Side-chain swaps in a minibinder for non-homologous end-joining factor 1

Target, non-homologous end-joining factor 1 from Mirini (possibly one domain of it): MNLIYRDGSENFYMRKEVEGNQITVCVTNLKSLWRSRMTQDDILGLFRRQNPLLQAKSEWIMTYVHSCLDSKESSTCVKVDDTNKTLSLNLVNQASEVKVKLHLILHIQDDQEFFREVTNPLVAVVIQLMDQRSKLLALVKSKDLELREYKLEGAEITRKNVETSDVMEKEFLNESLFRIPGQDSDQPTLHGAESESRPFTNIC

Starting binder, 74 residues: MSEEREVLSPEELERQRERAKEYAREQGLENPQYAGETPDTIELAVESPDLVITLRFNKDEGSAIITIEPREDD

The site consists of two target loops, Leu53 to Lys57 and Glu97 to Val100, plus Trp60 on a helix. The binder's fourth strand runs along the first loop, with backbone hydrogen bonds from Ile66 to target Leu53 and Gln55, and from Ile68 to Gln55. The end of its first helix meets the second loop. Every structure and binding effect here is computed, not measured. Each design is made from, and compared with, the best one so far, called the template.

With D73P, the complex is predicted to hold about as well as before. Binder Asp73 sits in the tail and has no lasting contact with the target, and neither does proline. Losing a charge and stiffening the chain here seem to matter little. The template stays.

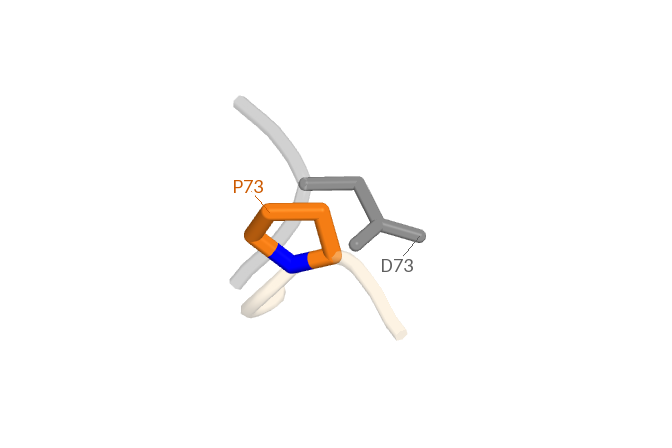
D73P with no target residue close enough to draw; in all close-ups the old side chain is gray, the new one orange and target residues blue. Only one of the repeated predictions is pictured each time, with dashes for its possible hydrogen bonds; the description keeps to bonds found in a majority of the models.

With I65Q and I66H applied, predicted binding is sharply reduced. In the template's fourth strand, Ile65 rests against target Gln55, and Ile66 against Leu54 and Val98. The variant cannot be placed reliably on the target. Two strand-favoring, nonpolar residues become polar, which may undermine both strand and packing, though their shares cannot be separated. Neither swap is kept.

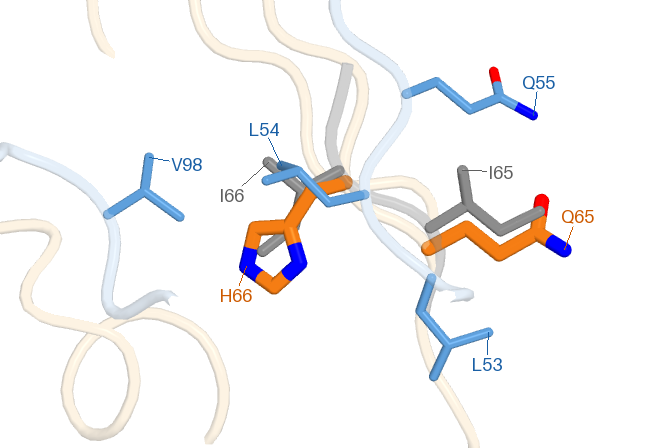
I65Q and I66H laid onto the template's pose, with target Leu53, Leu54, Gln55 and Val98.

In silico, the L51F variant's affinity is on par with the template's. Binder Leu51, on the third strand, leans on target Trp60, and phenylalanine does the same. The indole appears to accept an aliphatic or an aromatic partner, with no evident reward for extra size. Leucine remains.

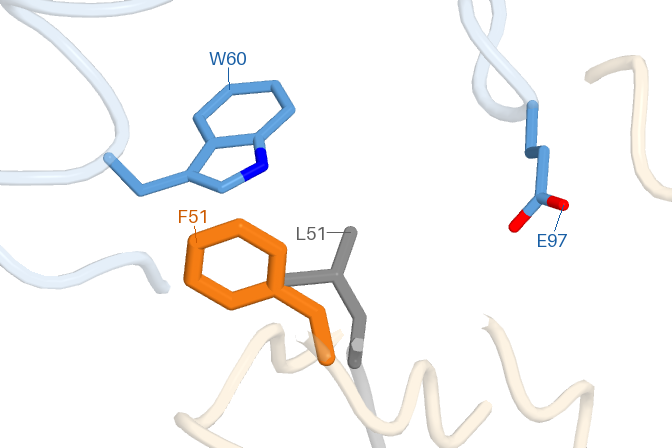
L51F with target Trp60 and Glu97.

Next is I66P. Predicted verdict: a large loss. Binder Ile66 bonds through its backbone to target Leu53 and Gln55, whereas the proline variant finds no dependable binding position. Proline has no amide hydrogen to donate and fits poorly within a strand, so it probably breaks this pairing. The swap is dropped.

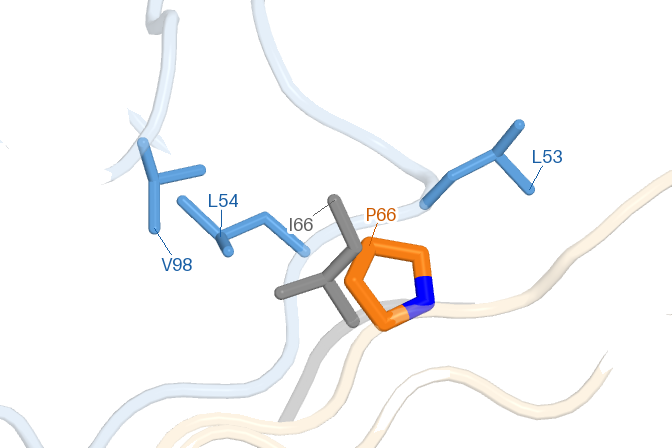
I66P laid onto the template's pose, with target Leu53, Leu54 and Val98.

In a word, the prediction for Q27F with L29F is worse. Binder Gln27, ending the first helix, makes a backbone hydrogen bond with target Lys99, and Leu29 in the following loop touches Val98. With two phenylalanines, the binder's placement becomes uncertain. One or both rings may crowd this corner, but this design cannot say which. The template stands.

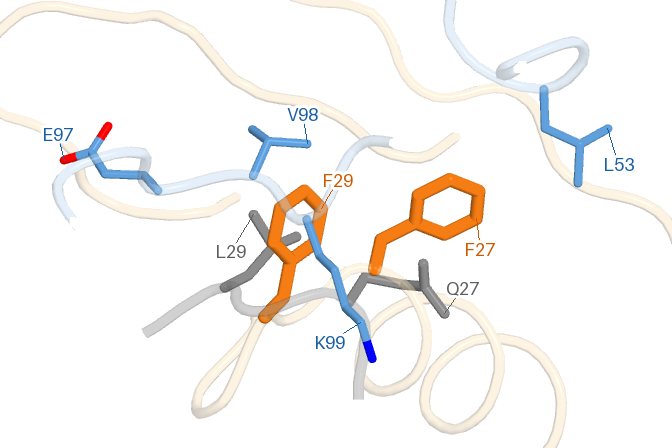
Q27F and L29F with target Leu53, Glu97, Val98 and Lys99.

Owing to E26R and P70A, the modelled complex weakens. Binder position 26, in the first helix, keeps its hydrogen bond to target Lys99, which involves the backbone. At the end of the fourth strand, Pro70 lies against target Lys57, and alanine loses that contact. The lost packing could be responsible, as could a new positive charge near Lys99. Both swaps are discarded.

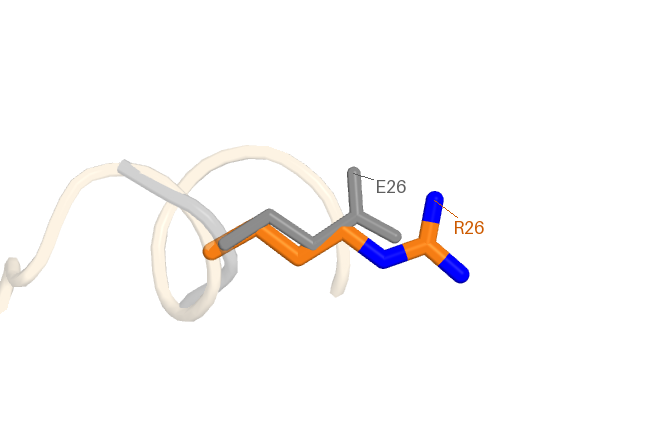
E26R, with no target residue near enough to be drawn.

With Y23H and E47P applied, binding is presumably maintained, going by the prediction. Binder Tyr23, in the first helix, only grazes target Leu53, and histidine makes no regular contact. Loop position 47 brushes target Glu97 with either side chain. Elsewhere, the backbone bond with target Lys99 passes from Gln27 to Gly28, and binder Glu30 gains a backbone bond with Glu97 and a salt bridge with Lys99, while Ile66 leaves Val98. These shifts may cancel, and the template is unchanged.

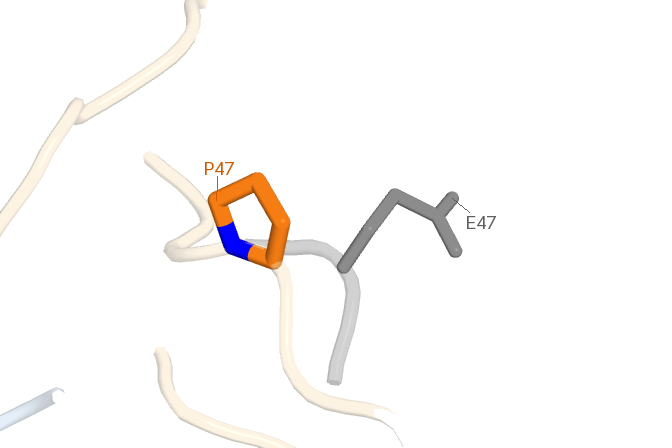
E47P, with no target residue within drawing distance.

In silico, the affinity of the I66L and T67L variant declines relative to the template. Binder Leu66 retains the backbone bonds and the contact with target Leu54 but misses Val98, as Leu29 now does too. Leu67 packs against target Gln55, which threonine hardly reaches. Both swaps remove a beta-branched residue, the kind strands favor, so a looser strand is one possible cause. Neither carries forward.

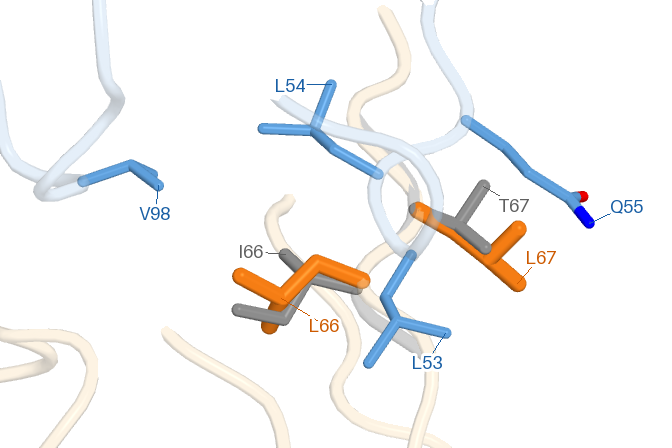
I66L and T67L with target Leu53, Leu54, Gln55 and Val98.

Next is G28A. Predicted verdict: a heavy loss. Binder Gly28, just past the first helix, only skims target Glu97 and Lys99, yet adding a methyl group leaves no trustworthy complex. Glycine at a helix end often adopts backbone angles that strain other residues, so alanine may distort the turn or simply lack room. Glycine stays.

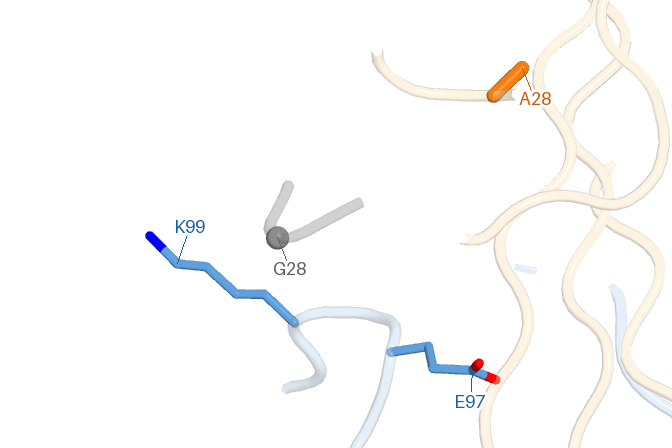
G28A laid onto the template's pose, with target Glu97 and Lys99.

Summed up in a word, L29I is predicted to be better. Both side chains at this binder loop position touch target Val98. Binder Thr67 now also packs against Gln55, while Ser48 loses its hydrogen bond to Glu97. Branching nearer the backbone may seat the loop more favorably, though the contacts do not clearly explain the gain. This design becomes the template.

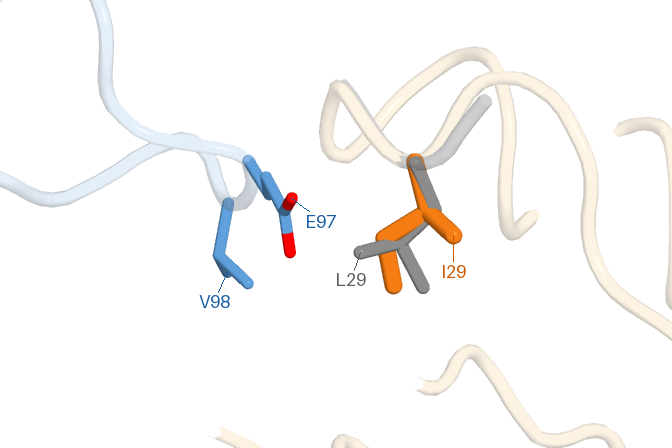
L29I with target Glu97 and Val98.

Owing to I65V, the complex is expected to weaken. Binder Val65 still meets target Gln55, but Thr67 loses both its packing and a hydrogen bond with that residue, and Ile53 loses touch with Glu97. Valine suits strands well, so the missing methyl group more likely matters for how the sheet sits against the target. Ile65 is retained.

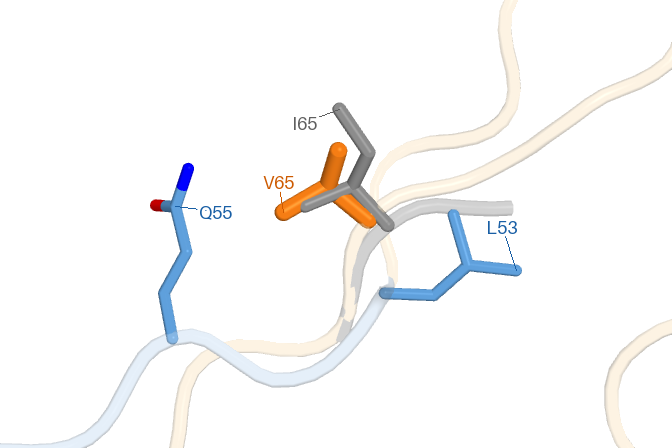
I65V with target Leu53 and Gln55.

With Q27Y and S63T applied, predicted binding is enhanced. Binder Tyr27 keeps the backbone bond with target Lys99 and adds side-chain packing on Val98 and Val100. Position 63, in the fourth strand, stays off the target. Binder Ser48 regains its bond to Glu97 and packs against it, and Ile68 reaches Ala56, while Ile29 eases off Val98 and Thr67 off Gln55. A ring covering two valines is a plausible source of the gain, but threonine may help by steadying the strand. The result also hints that Phe29 was the difficulty in the double phenylalanine design. Both swaps enter the template.

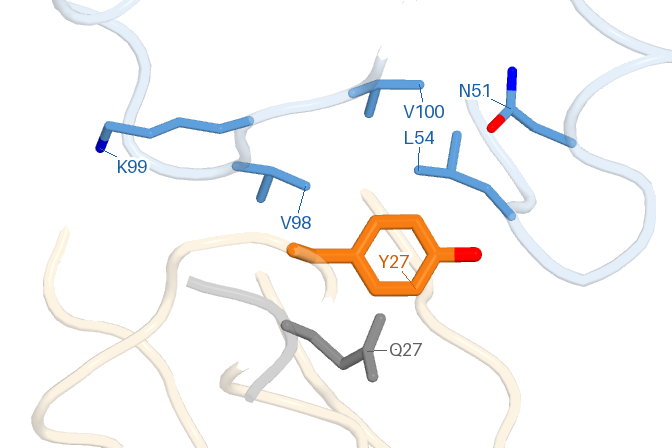
Q27Y with target Asn51, Leu54, Val98, Lys99 and Val100.

In silico, the P39I variant's affinity improves over the template's. Neither proline nor isoleucine at this binder loop position makes sustained contact with the target, so the interface offers no explanation. An effect on the binder's own fold is possible. The swap joins the template.

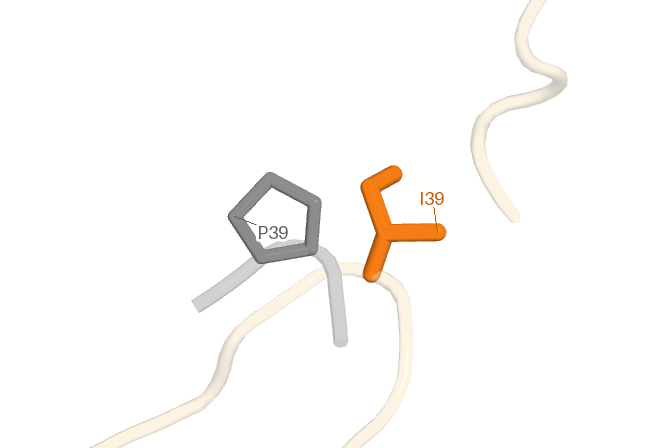
P39I, with no target residue close enough to appear.

Next is I29A. Predicted verdict: a large loss. Binder Ile29 by now only lightly touches target Glu97 and Val98, yet with alanine no convincing bound arrangement emerges. Its bulk probably supports the loop that faces these residues, a role that direct contacts would understate. The template keeps isoleucine.

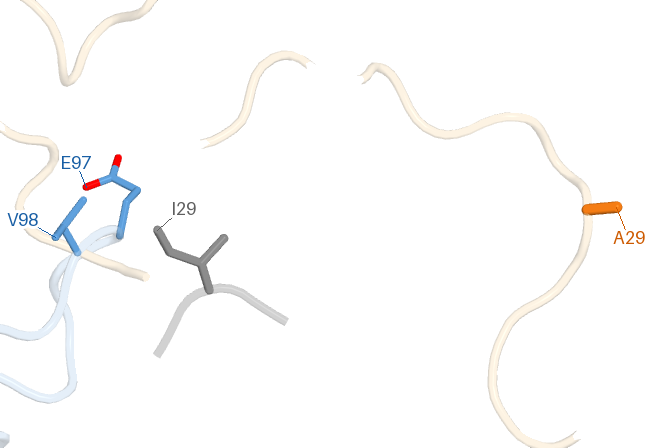
I29A laid onto the template's pose, with target Glu97 and Val98.

The short prediction for I66E with P70S is far worse. In the template, binder Ile66 makes its backbone bonds with target Leu53 and Gln55, and Pro70 rests on Lys57. The variant's position on the target is unresolved. A carboxylate beside nonpolar Leu54 and Val98 would be costly to bury, and serine lacks proline's nonpolar ring, so either swap could contribute. Both are set aside.

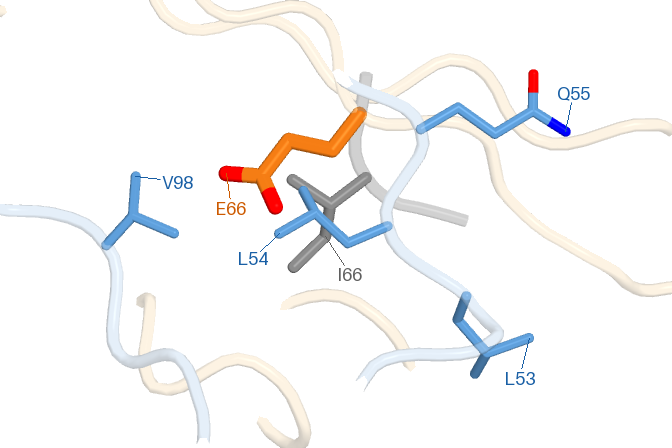
I66E with target Leu53, Leu54, Gln55 and Val98.

With I66M, the modelled complex stays about as firm as before. Binder Met66 preserves the backbone bonds and packs against target Leu54, which Tyr27 now also reaches. Beta branching is evidently not essential here, and a flexible nonpolar chain seems to serve, although the added contacts bring no clear benefit. The template remains.

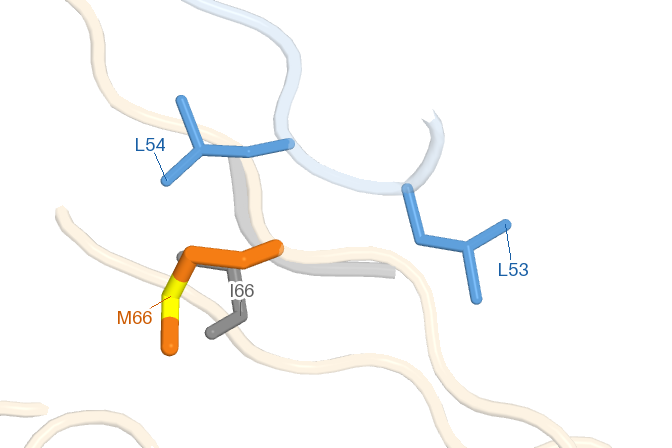
I66M with target Leu53 and Leu54.

The best design carries Q27Y, L29I, P39I and S63T, and is predicted to bind far better than the start, with a confidently modelled interface.

Its sequence: MSEEREVLSPEELERQRERAKEYAREYGIENPQYAGETIDTIELAVESPDLVITLRFNKDEGTAIITIEPREDD

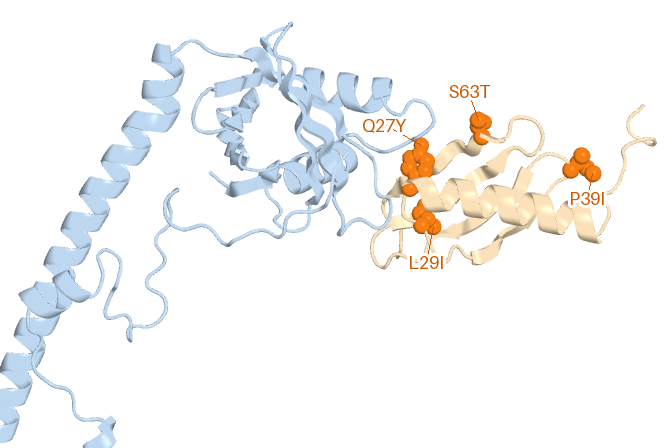
The final complex, with the target pale blue, the binder pale orange and the side chains that differ from the start as orange spheres.

The predictions favor a binder strand that pairs with the backbone of target Leu53 and Gln55 through positions 66 and 68. Position 66 suits a nonpolar residue with a free amide hydrogen, isoleucine or methionine. Ile68 covers target Leu54, Ala56, Trp60 and Val98, although no swap tests it. Position 65 prefers isoleucine to valine beside Gln55, and position 51 takes leucine or phenylalanine against Trp60. Target Lys57 is met by Pro70 and, in the final complex, by a salt bridge from Glu69.

At the other target loop, the favored arrangement has Tyr27 against Val98 and backbone-bonded to Lys99, followed by Gly28 and Ile29, with binder Ser48 and Ile53 meeting Glu97. Away from the interface, Ile39 helps for unclear reasons, and Thr63 is carried without a separate test.

The predictions argue against proline at 66 and alanine at 28 or 29. With less certainty, because these swaps come in pairs, they also disfavor polar or charged residues at 65 and 66, leucines at both 66 and 67, phenylalanines at both 27 and 29, and replacing Pro70.